# A nanobody against a Rhabditida protein-disulfide reductase

The target is a protein-disulfide reductase from Rhabditida, possibly one domain of it: MSELLAGVKLMDQDLEPVDPEVLKGKVVGLYFSAGWCPPCRQFTPKLKRFYEEIKKTHPEFEVIFVSRDKESQDLNEYFAEHMGSWLAIPFGEPKIQELLAQYEVKTIPSMRIIKPNGDVVVQDARTEIQEKGSDPEALWEEWLAFYE

The starting nanobody, numbered sequentially along the chain like the target: QVQLQESGGGLVQAGGSLRLSCAASGRTSELRAMGWFRQAPGKEREFVAAISLIYDYTKYVDSVKGRFTISRDNSKNTVYLEMNSLKPEDTAVYYCGAAKRLRPKEITEDQINYWGQGTQVTVSS

Computed backbone of the complex, before any changes:
């Protein structure tokens, strides 16, 4: 797990707290999204399908929802009712703004794939999943074959 | 190990308001959610509203959205249902429920670990 995510507060889709130690050794997709965003609502089901297929063979893959929702209820509702069985940073956590700034996120939906050390593997995973996500294993191998 | 006591039911004219309360006692630290179900005569018990005890999250059945508000008072282990603009079809026995686990995608009776005895709400025309 990267130092960038050390000690981060997390919750699962049942709104239960999750120990950030579960991220150790994981390849993490940072998913920048919001419930008010129509393109996000269209993309989220595609990401969910990709995630479910990849987790079958690559349990080291994890997704963290980094919300741009403006109210706690909106974040929790979008995450718990419309997303996959991944993780989210709770509303109001300073880590949300830190990650938006760190990765220079300008638009949503946006997704980065990062190594355990925090380096970016895939800059625009949203587009890659949208265009190539119908063959999830091939796309995964493409992502990781590019580096060591 | 958890007991639930409802109060606040009664008879009210259409368009009126009522506030239901549900006080939890016992081993309440294990609870994650509380909520309300209702059962009209001759019908199955149906979900009305739920609130997370951990995060800011509420959910309502569509027929009560905008009219009912669920809230909580953590210092008293109590949840409330403010019912406004009541209609005759809101007539039912209202049951408080408490759950050790919230599953927001689909809230059903089988998630409820503890039930109150129910309180009658009657809305006259």
């Amino acid at each position: 797990m990267s130092e960038l995510l050390a000690g981060v507060k997390l919750m699962d889709q049942d709104l239960e707290p999750v120990d950030p130690e579960v991220l150790k050794g994981k390849v993490v997709g940072l998913y920048f999204s919001a419930g008010w965003c129509p393109p996000c609502r269209q993309f989220t089901p595609k990401l969910k399908r990709f995630y479910e297929e990849i987790k079958k063979t690559h349990p080291e893959f994890e997704v963290i929802f980094v919300s741009r929702d403006k109210e706690s209820q909106d974040l929790n509702e979008y995450f718990a009712e419309h997303m996959g069985s991944w993780l989210a940073i709770p509303f109001g956590e300073p880590k949300i703004q830190e990650l938006l700034a760190q990765y220079e996120v300008k638009t949503i939906p946006s997704m980065r794939i990062i190594k355990p050390n925090g380096d970016v593997v895939v800059q625009d995973a949203r587009t890659e999943i949208q265009e190539k996500g119908s063959d999830p294993e091939a796309l995964w191998e493409e992502w990781l074959a590019f580096y060591e | 190990q958890v007991q639930l006591q409802e109060s606040g039911g009664g008879l009210v004219q259409a368009g009126g308001s009522l506030r239901l309360s549900c006080a939890a006692s016992g081993r309440t630290s294990e609870l994650r959610a509380m909520g309300w179900f209702r059962q009209a005569p001759g019908k199955e018990r149906e979900f009305v509203a739920a609130i997370s005890l951990i995060y800011d999250y509420t959910k309502y059945v569509d027929s009560v959205k905008g009219r009912f508000t669920i809230s909580r008072d953590n210092s008293k282990n109590t949840v409330y249902l403010e019912m406004n603009s009541l209609k005759p079809e809101d007539t039912a026995v209202y049951y408080c429920g408490a759950a050790k686990r919230l599953r927001p995608k689909e809230i059903t009776e089988d998630q409820i670990n503890y039930w109150g005895q129910g309180t009658q709400v009657t809305v006259s025309s």

All structures and binding outcomes here are computed predictions, not experimental measurements.

## The central contacts of the CDR loops

Step 1 makes three edits to the starting design, our first parent: I54→R, Y57→R and R101→A. In CDR2, I54 grazes the target's L15, while Y57 lies against the target's L15, N76, E77 and E81 and hydrogen-bonds to E81. In CDR3, R101 forms salt bridges with the target's D12, D14 and E16. The mutant is predicted to be strongly affinity-reducing, and the parent stays. No reliable binding pose emerges. Losing either the aromatic ring or the salt bridges could account for that.

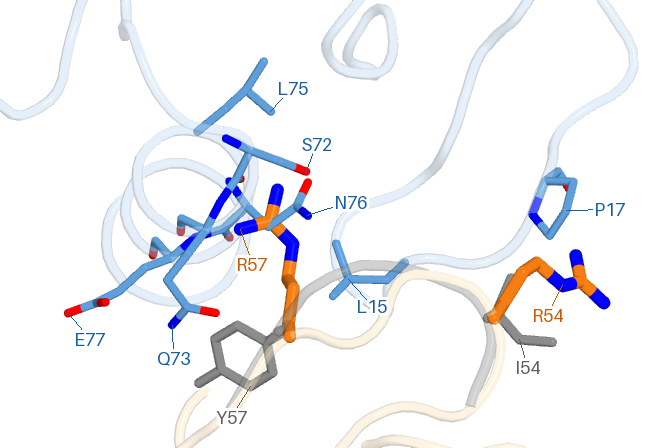
Y57→R and I54→R laid onto the parent's pose near the target's L15, P17, N76 and E77, with old side chains gray, new ones orange and target residues blue. Only one of the repeated predictions is pictured each time, with dashes for its possible hydrogen bonds; the text goes by what most predictions agree on, which may be fewer bonds.

Step 2 combines R32→Y, T58→L and K105→M. R32, in CDR1, forms a salt bridge with the target's E16, and T58 has a backbone hydrogen bond to the target's Q73. K105 rests on the target's A80 and E81 and bonds to the backbone of M83, but sits near the like-charged K48. The predicted effect on binding is a large reduction. The model cannot place this variant with confidence. Methionine removes the repulsion from K48, but the set also sacrifices a salt bridge and a hydrogen-bond donor, which may matter more.

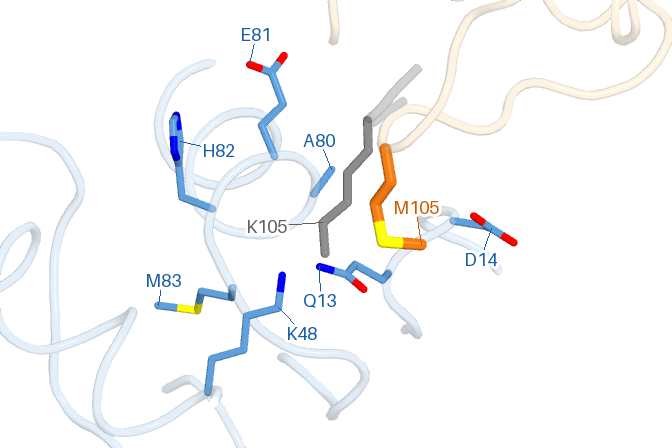
K105→M beside the target's K48, A80, E81 and M83.

Step 3 makes only Y57→A, removing the ring that lies across the target's L15, N76, E77 and E81. The model predicts severely impaired binding, and the pose becomes uncertain. With a single edit, the loss can be assigned to this position. Tyrosine probably does two jobs that a methyl group cannot: its ring covers the surface between a target loop and helix, and its hydroxyl bonds to E81.

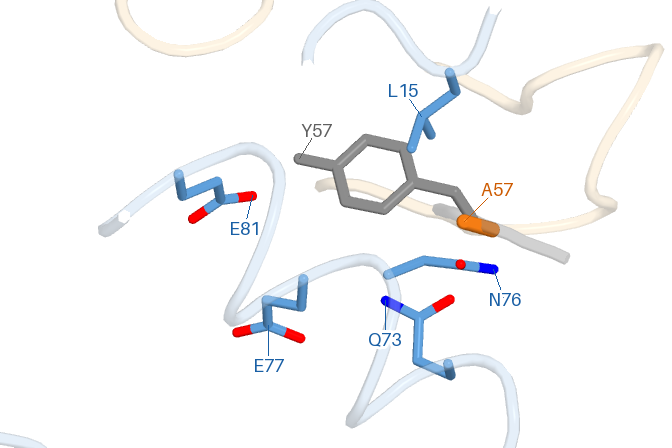
Y57→A laid onto the parent's pose, with the target's L15, N76, E77 and E81.

Step 4 pairs R32→S with K105→H, replacing the partner of the target's E16 and the lysine that reaches the target's A80, E81 and M83. We can class the mutant as sharply affinity-reducing in the prediction. It has no dependable pose. Serine is uncharged and histidine mostly so at neutral pH, so two positive charges disappear opposite an acidic surface. That is a plausible cause, though the edits cannot be separated.

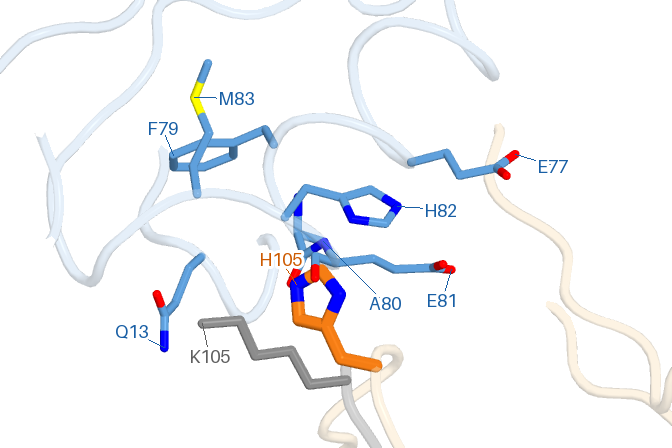
K105→H laid onto the parent's pose, near the target's A80, E81 and M83.

Step 5 brings together Y55→D, Y57→S and K105→H. Y55 covers the target's M11, L15 and P90, Y57 spans the target's L15 and neighboring helix, and K105 meets that helix at A80 and E81. Judged against the parent, computed binding falls steeply. No clear docking arrangement is found. Given step 3, shrinking Y57 may be enough, and aspartate is also a poor match for the nonpolar patch under Y55.

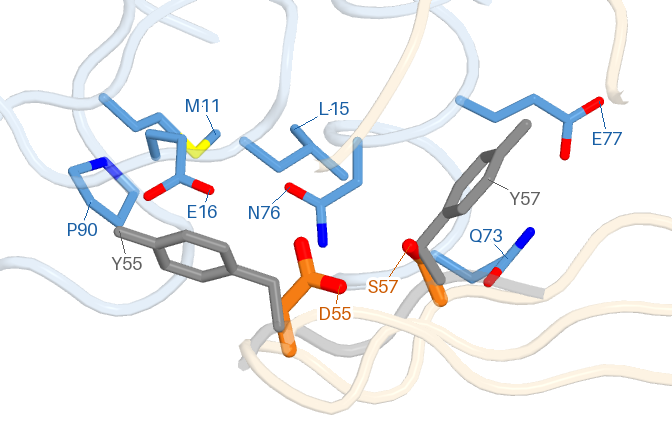
Y55→D and Y57→S laid onto the parent's pose, with the target's M11, L15, N76, E77 and P90.

Step 6 tries Y57→W and R101→K, at the ring that bonds to the target's E81 and the arginine that bridges the target's D12, D14 and E16. The model's output is greatly impaired binding, without a trustworthy pose. Keeping the chemical class at both positions is not enough. Tryptophan is larger and lacks the hydroxyl, while lysine lacks the broad guanidinium group that can engage several carboxylates. Either difference could be responsible.

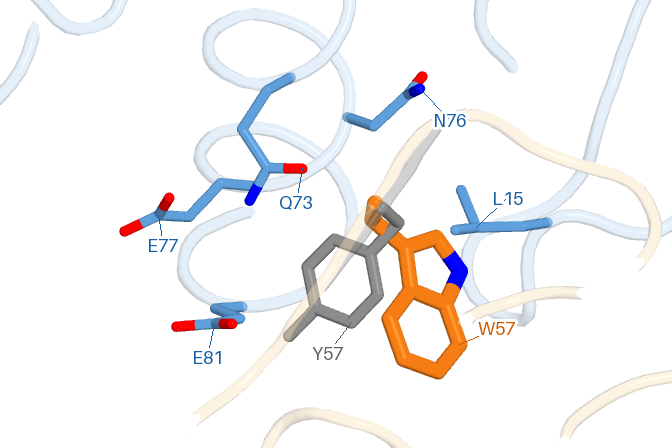
Y57→W laid onto the parent's pose, among the target's L15, N76, E77 and E81.

## The helix near Q73 and the edges of the site

Step 7 is D56→Y. The aspartate rests on the target's S72 and has a backbone hydrogen bond to the target's N76. The edit is predicted to be affinity-enhancing, and this variant becomes the parent. Y56 keeps the backbone bond and lays its ring on the target's Q73. The binder's Y55 now also reaches the target's P17, and T58 gains a further hydrogen bond to Q73. The likely benefit is broader packing, perhaps helped by removing a negative charge near an acidic target.

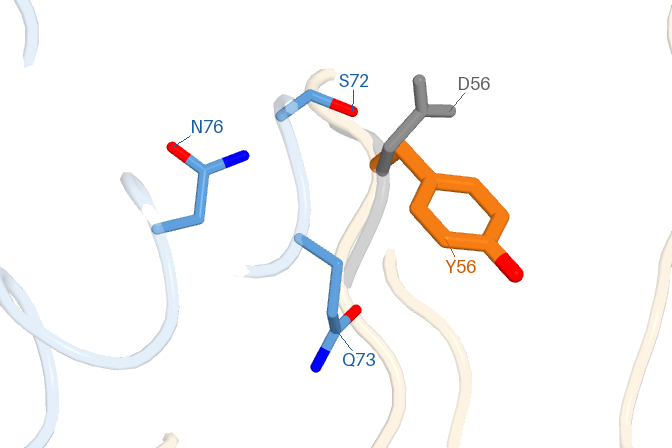
D56→Y with the target's S72, Q73 and N76.

Step 8 makes I54→L and K105→R. In this parent, I54 touches the target's P17, and K105 lies on the target's E81, near K48. The predicted effect is an improvement, so both edits are carried forward. L54 keeps the P17 contact. R105 adds packing on the target's Q13 and hydrogen-bonds to the backbone of A80, E81 and M83, although K48 remains close and the binder's P104 leaves the target's L15. Arginine's extra donors suit exposed carbonyls at a helix end and may explain the gain, but leucine could contribute too.

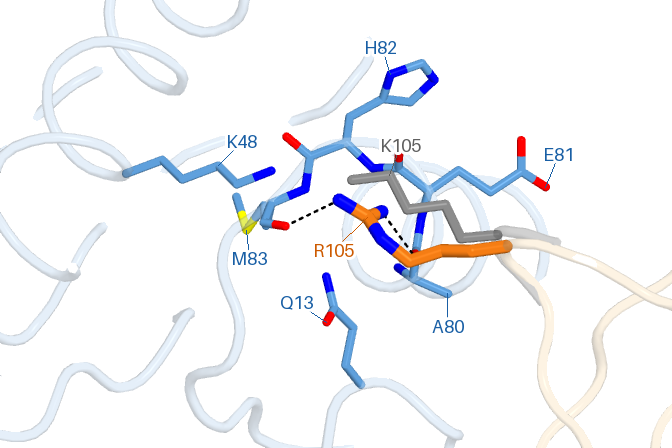
K105→R with the target's Q13, K48, A80, E81 and M83.

Step 9 combines Y55→W and P104→L. Y55 sits on the target's M11, L15, P17 and P90, and P104 on the target's A80. The model predicts badly impaired binding and offers no convincing pose. Tryptophan may be too large for the patch, or CDR3 may depend on proline to restrain its backbone.

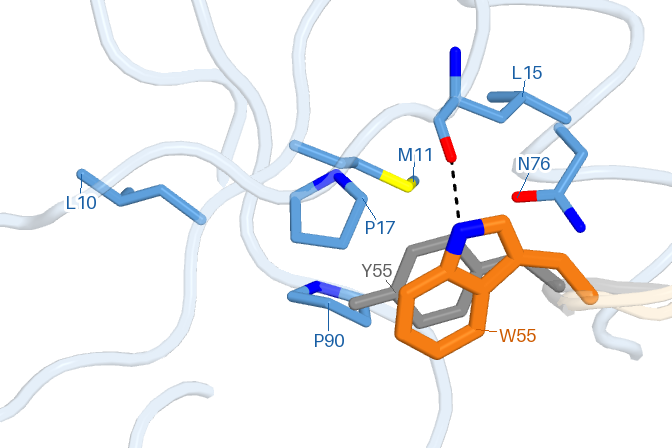
Y55→W near the target's M11, L15, P17 and P90.

Step 10 makes T58→H and P104→N, replacing the threonine that bonds to the target's Q73 and the proline on the target's A80. This mutant is strongly affinity-reducing by prediction. Its placement on the target is unresolved. Loss of the proline is shared with step 9, which raises suspicion about that position, though a bulky histidine at 58 could also interfere.

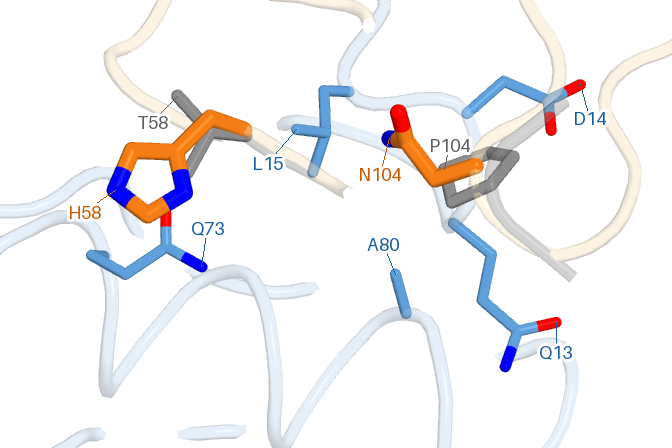
P104→N and T58→H with the target's Q13, D14, L15, Q73 and A80.

Step 11 pairs Y56→D with R103→N. Y56 lies on the target's Q73, while R103 only brushes the target's D14 in this parent. The computed effect on binding is a reduction, and the parent is retained. D56 returns to the target's S72 and hydrogen-bonds to it, N103 remains marginal, and R105 gains a bond to the target's Q13 backbone. The new bonds apparently do not make up for the lost ring. This agrees with step 7, although losing the charge at 103 may add to the cost.

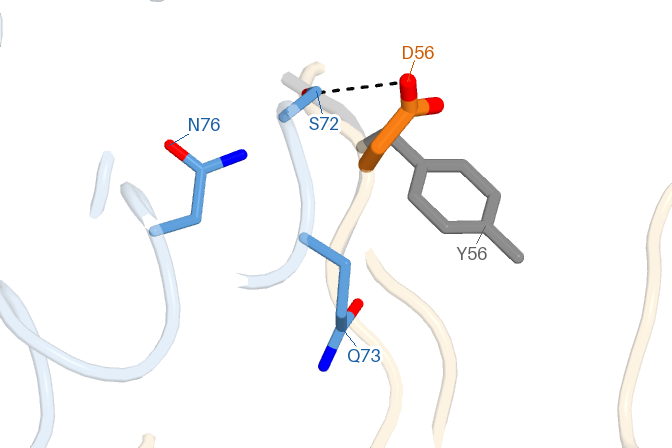
Y56→D with the target's S72, Q73 and N76.

Step 12 makes T58→V, D110→E and Q111→N. T58 bonds to the target's Q73 through both backbone and side chain, while the binder's D110 and Q111 have no lasting target contact. The model reports essentially unaltered binding, so the parent stays. V58 keeps the backbone bond, E110 and N111 remain out of steady contact, and the binder's L102 settles on the target's L15. The threonine hydroxyl seems dispensable.

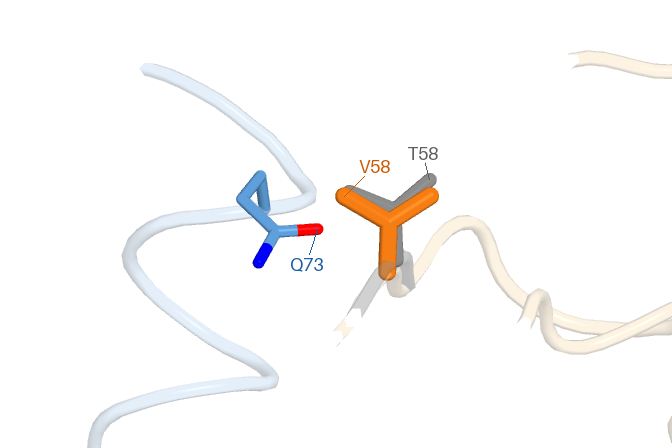
T58→V beside the target's Q73.

Step 13 makes T58→V alone, removing the hydroxyl that bonds to the target's Q73. The predicted classification is affinity-neutral, and the edit is not kept. Valine has threonine's branched shape and preserves the backbone bond. The side-chain bond probably adds little because both partners could bond to water instead.

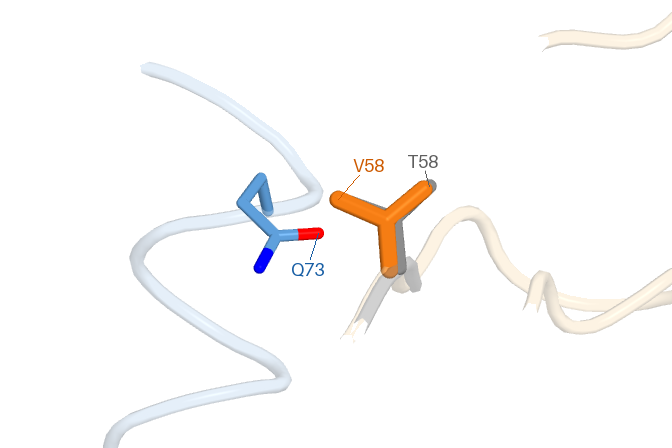
The single edit T58→V, with the target's Q73.

## The target loop from M11 to P17

Step 14 is L54→W, at the leucine resting on the target's P17. The predicted effect, relative to the parent, is a large reduction. W54 still touches P17, but the binder's R101 loses its salt bridge with the target's D12 and its packing on D14. The larger ring seems to disturb the fit along this loop, so the cost of an edit can appear at another residue.

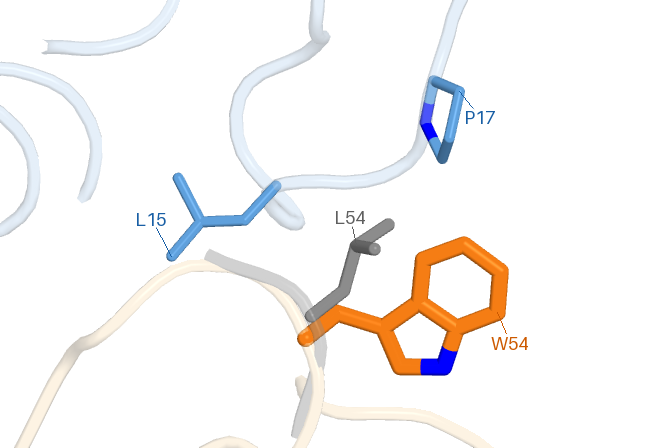
L54→W with the target's L15 and P17.

Step 15 makes T58→S and P104→S, at the contacts with the target's Q73 and A80. The model predicts heavily impaired binding. S58 keeps its backbone bond and S104 gains one to the target's Q13 backbone. However, the binder's Y56 slips from the target's Q73 to S72, and R101 loses the same contacts as in step 14. A more flexible CDR3 would fit all three replacements of P104, but none is tested alone, and losing the branch at 58 may also matter.

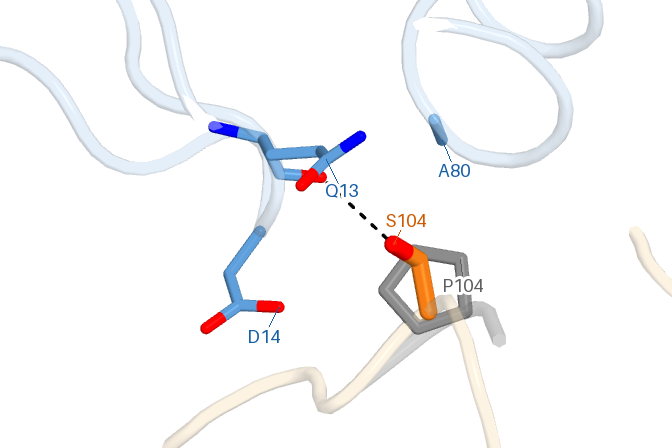
P104→S with the target's Q13, D14 and A80.

Step 16 combines T58→V, L102→F and Q111→N. T58 bonds to the target's Q73, L102 skims the target's D14 and L15, and Q111 makes no stable contact. The mutant is predicted to be affinity-enhancing, and all three edits are kept. F102 packs against L15, and V58 retains its backbone bond. In CDR2, Y56 gains a backbone bond to the target's S72, Y57 reaches Q73, and K59 forms a salt bridge with the target's E81. Because the other two edits were part of a neutral set in step 12, better coverage of L15 by phenylalanine is the likeliest cause, though it is not isolated.

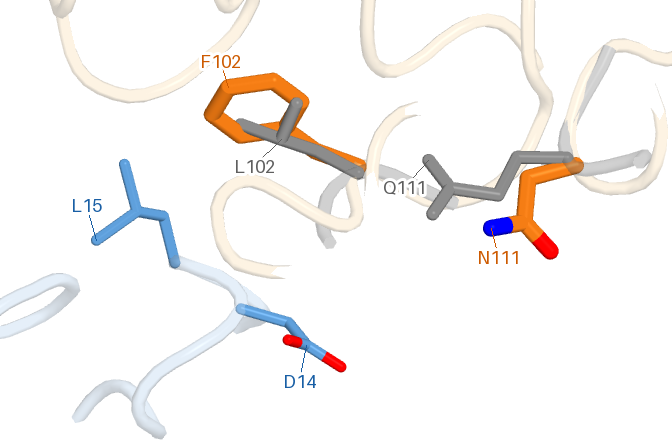
L102→F and Q111→N, with the target's D14 and L15.

## The interface as a whole

The best design overall comes from step 16 and carries I54→L, D56→Y, T58→V, L102→F, K105→R and Q111→N. It is predicted to bind far better than the start, with a confidently modelled interface.

Its sequence is: QVQLQESGGGLVQAGGSLRLSCAASGRTSELRAMGWFRQAPGKEREFVAAISLLYYYVKYVDSVKGRFTISRDNSKNTVYLEMNSLKPEDTAVYYCGAAKRFRPREITEDNINYWGQGTQVTVSS

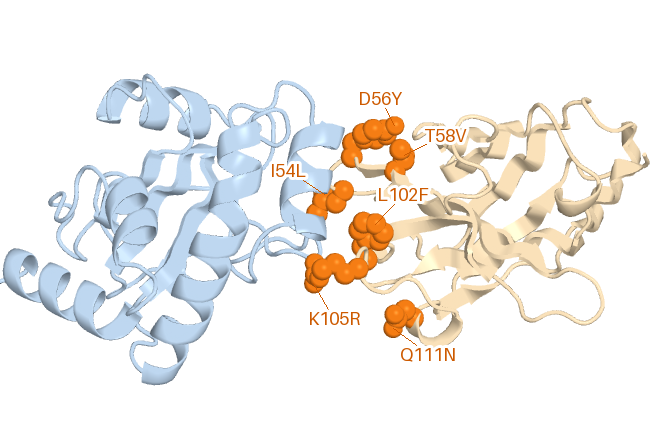
The final complex, with the target pale blue, the binder pale orange and side chains that differ from the start as orange spheres.

The predictions favor aromatic side chains over the target's M11–P17 loop and the helix from S72 to E81. The binder's Y57 is central, packing on both and bonding to E81. Y55 covers the target's M11, L15, P17 and P90, Y56 lies on Q73, and F102 adds cover for L15. Position 54 suits a medium aliphatic residue against the target's P17. Position 58 bonds through its backbone and accepts threonine or valine.

Around this core, the predictions favor positive charge. The binder's R32 pairs with the target's E16, R101 with D12 and D14, R103 with D14, and K59 with E81. R105 bonds to the target's Q13 and A80 backbone and also pairs with D14. P104, on the target's A80, probably holds these CDR3 arginines in place.

The clearest things to avoid are alanine at 57, tryptophan at 54 and aspartate in place of Y56. Replacing R32, Y55, R101 or P104, or removing the charge at 105, also accompanies large predicted losses, though only in combination with other edits.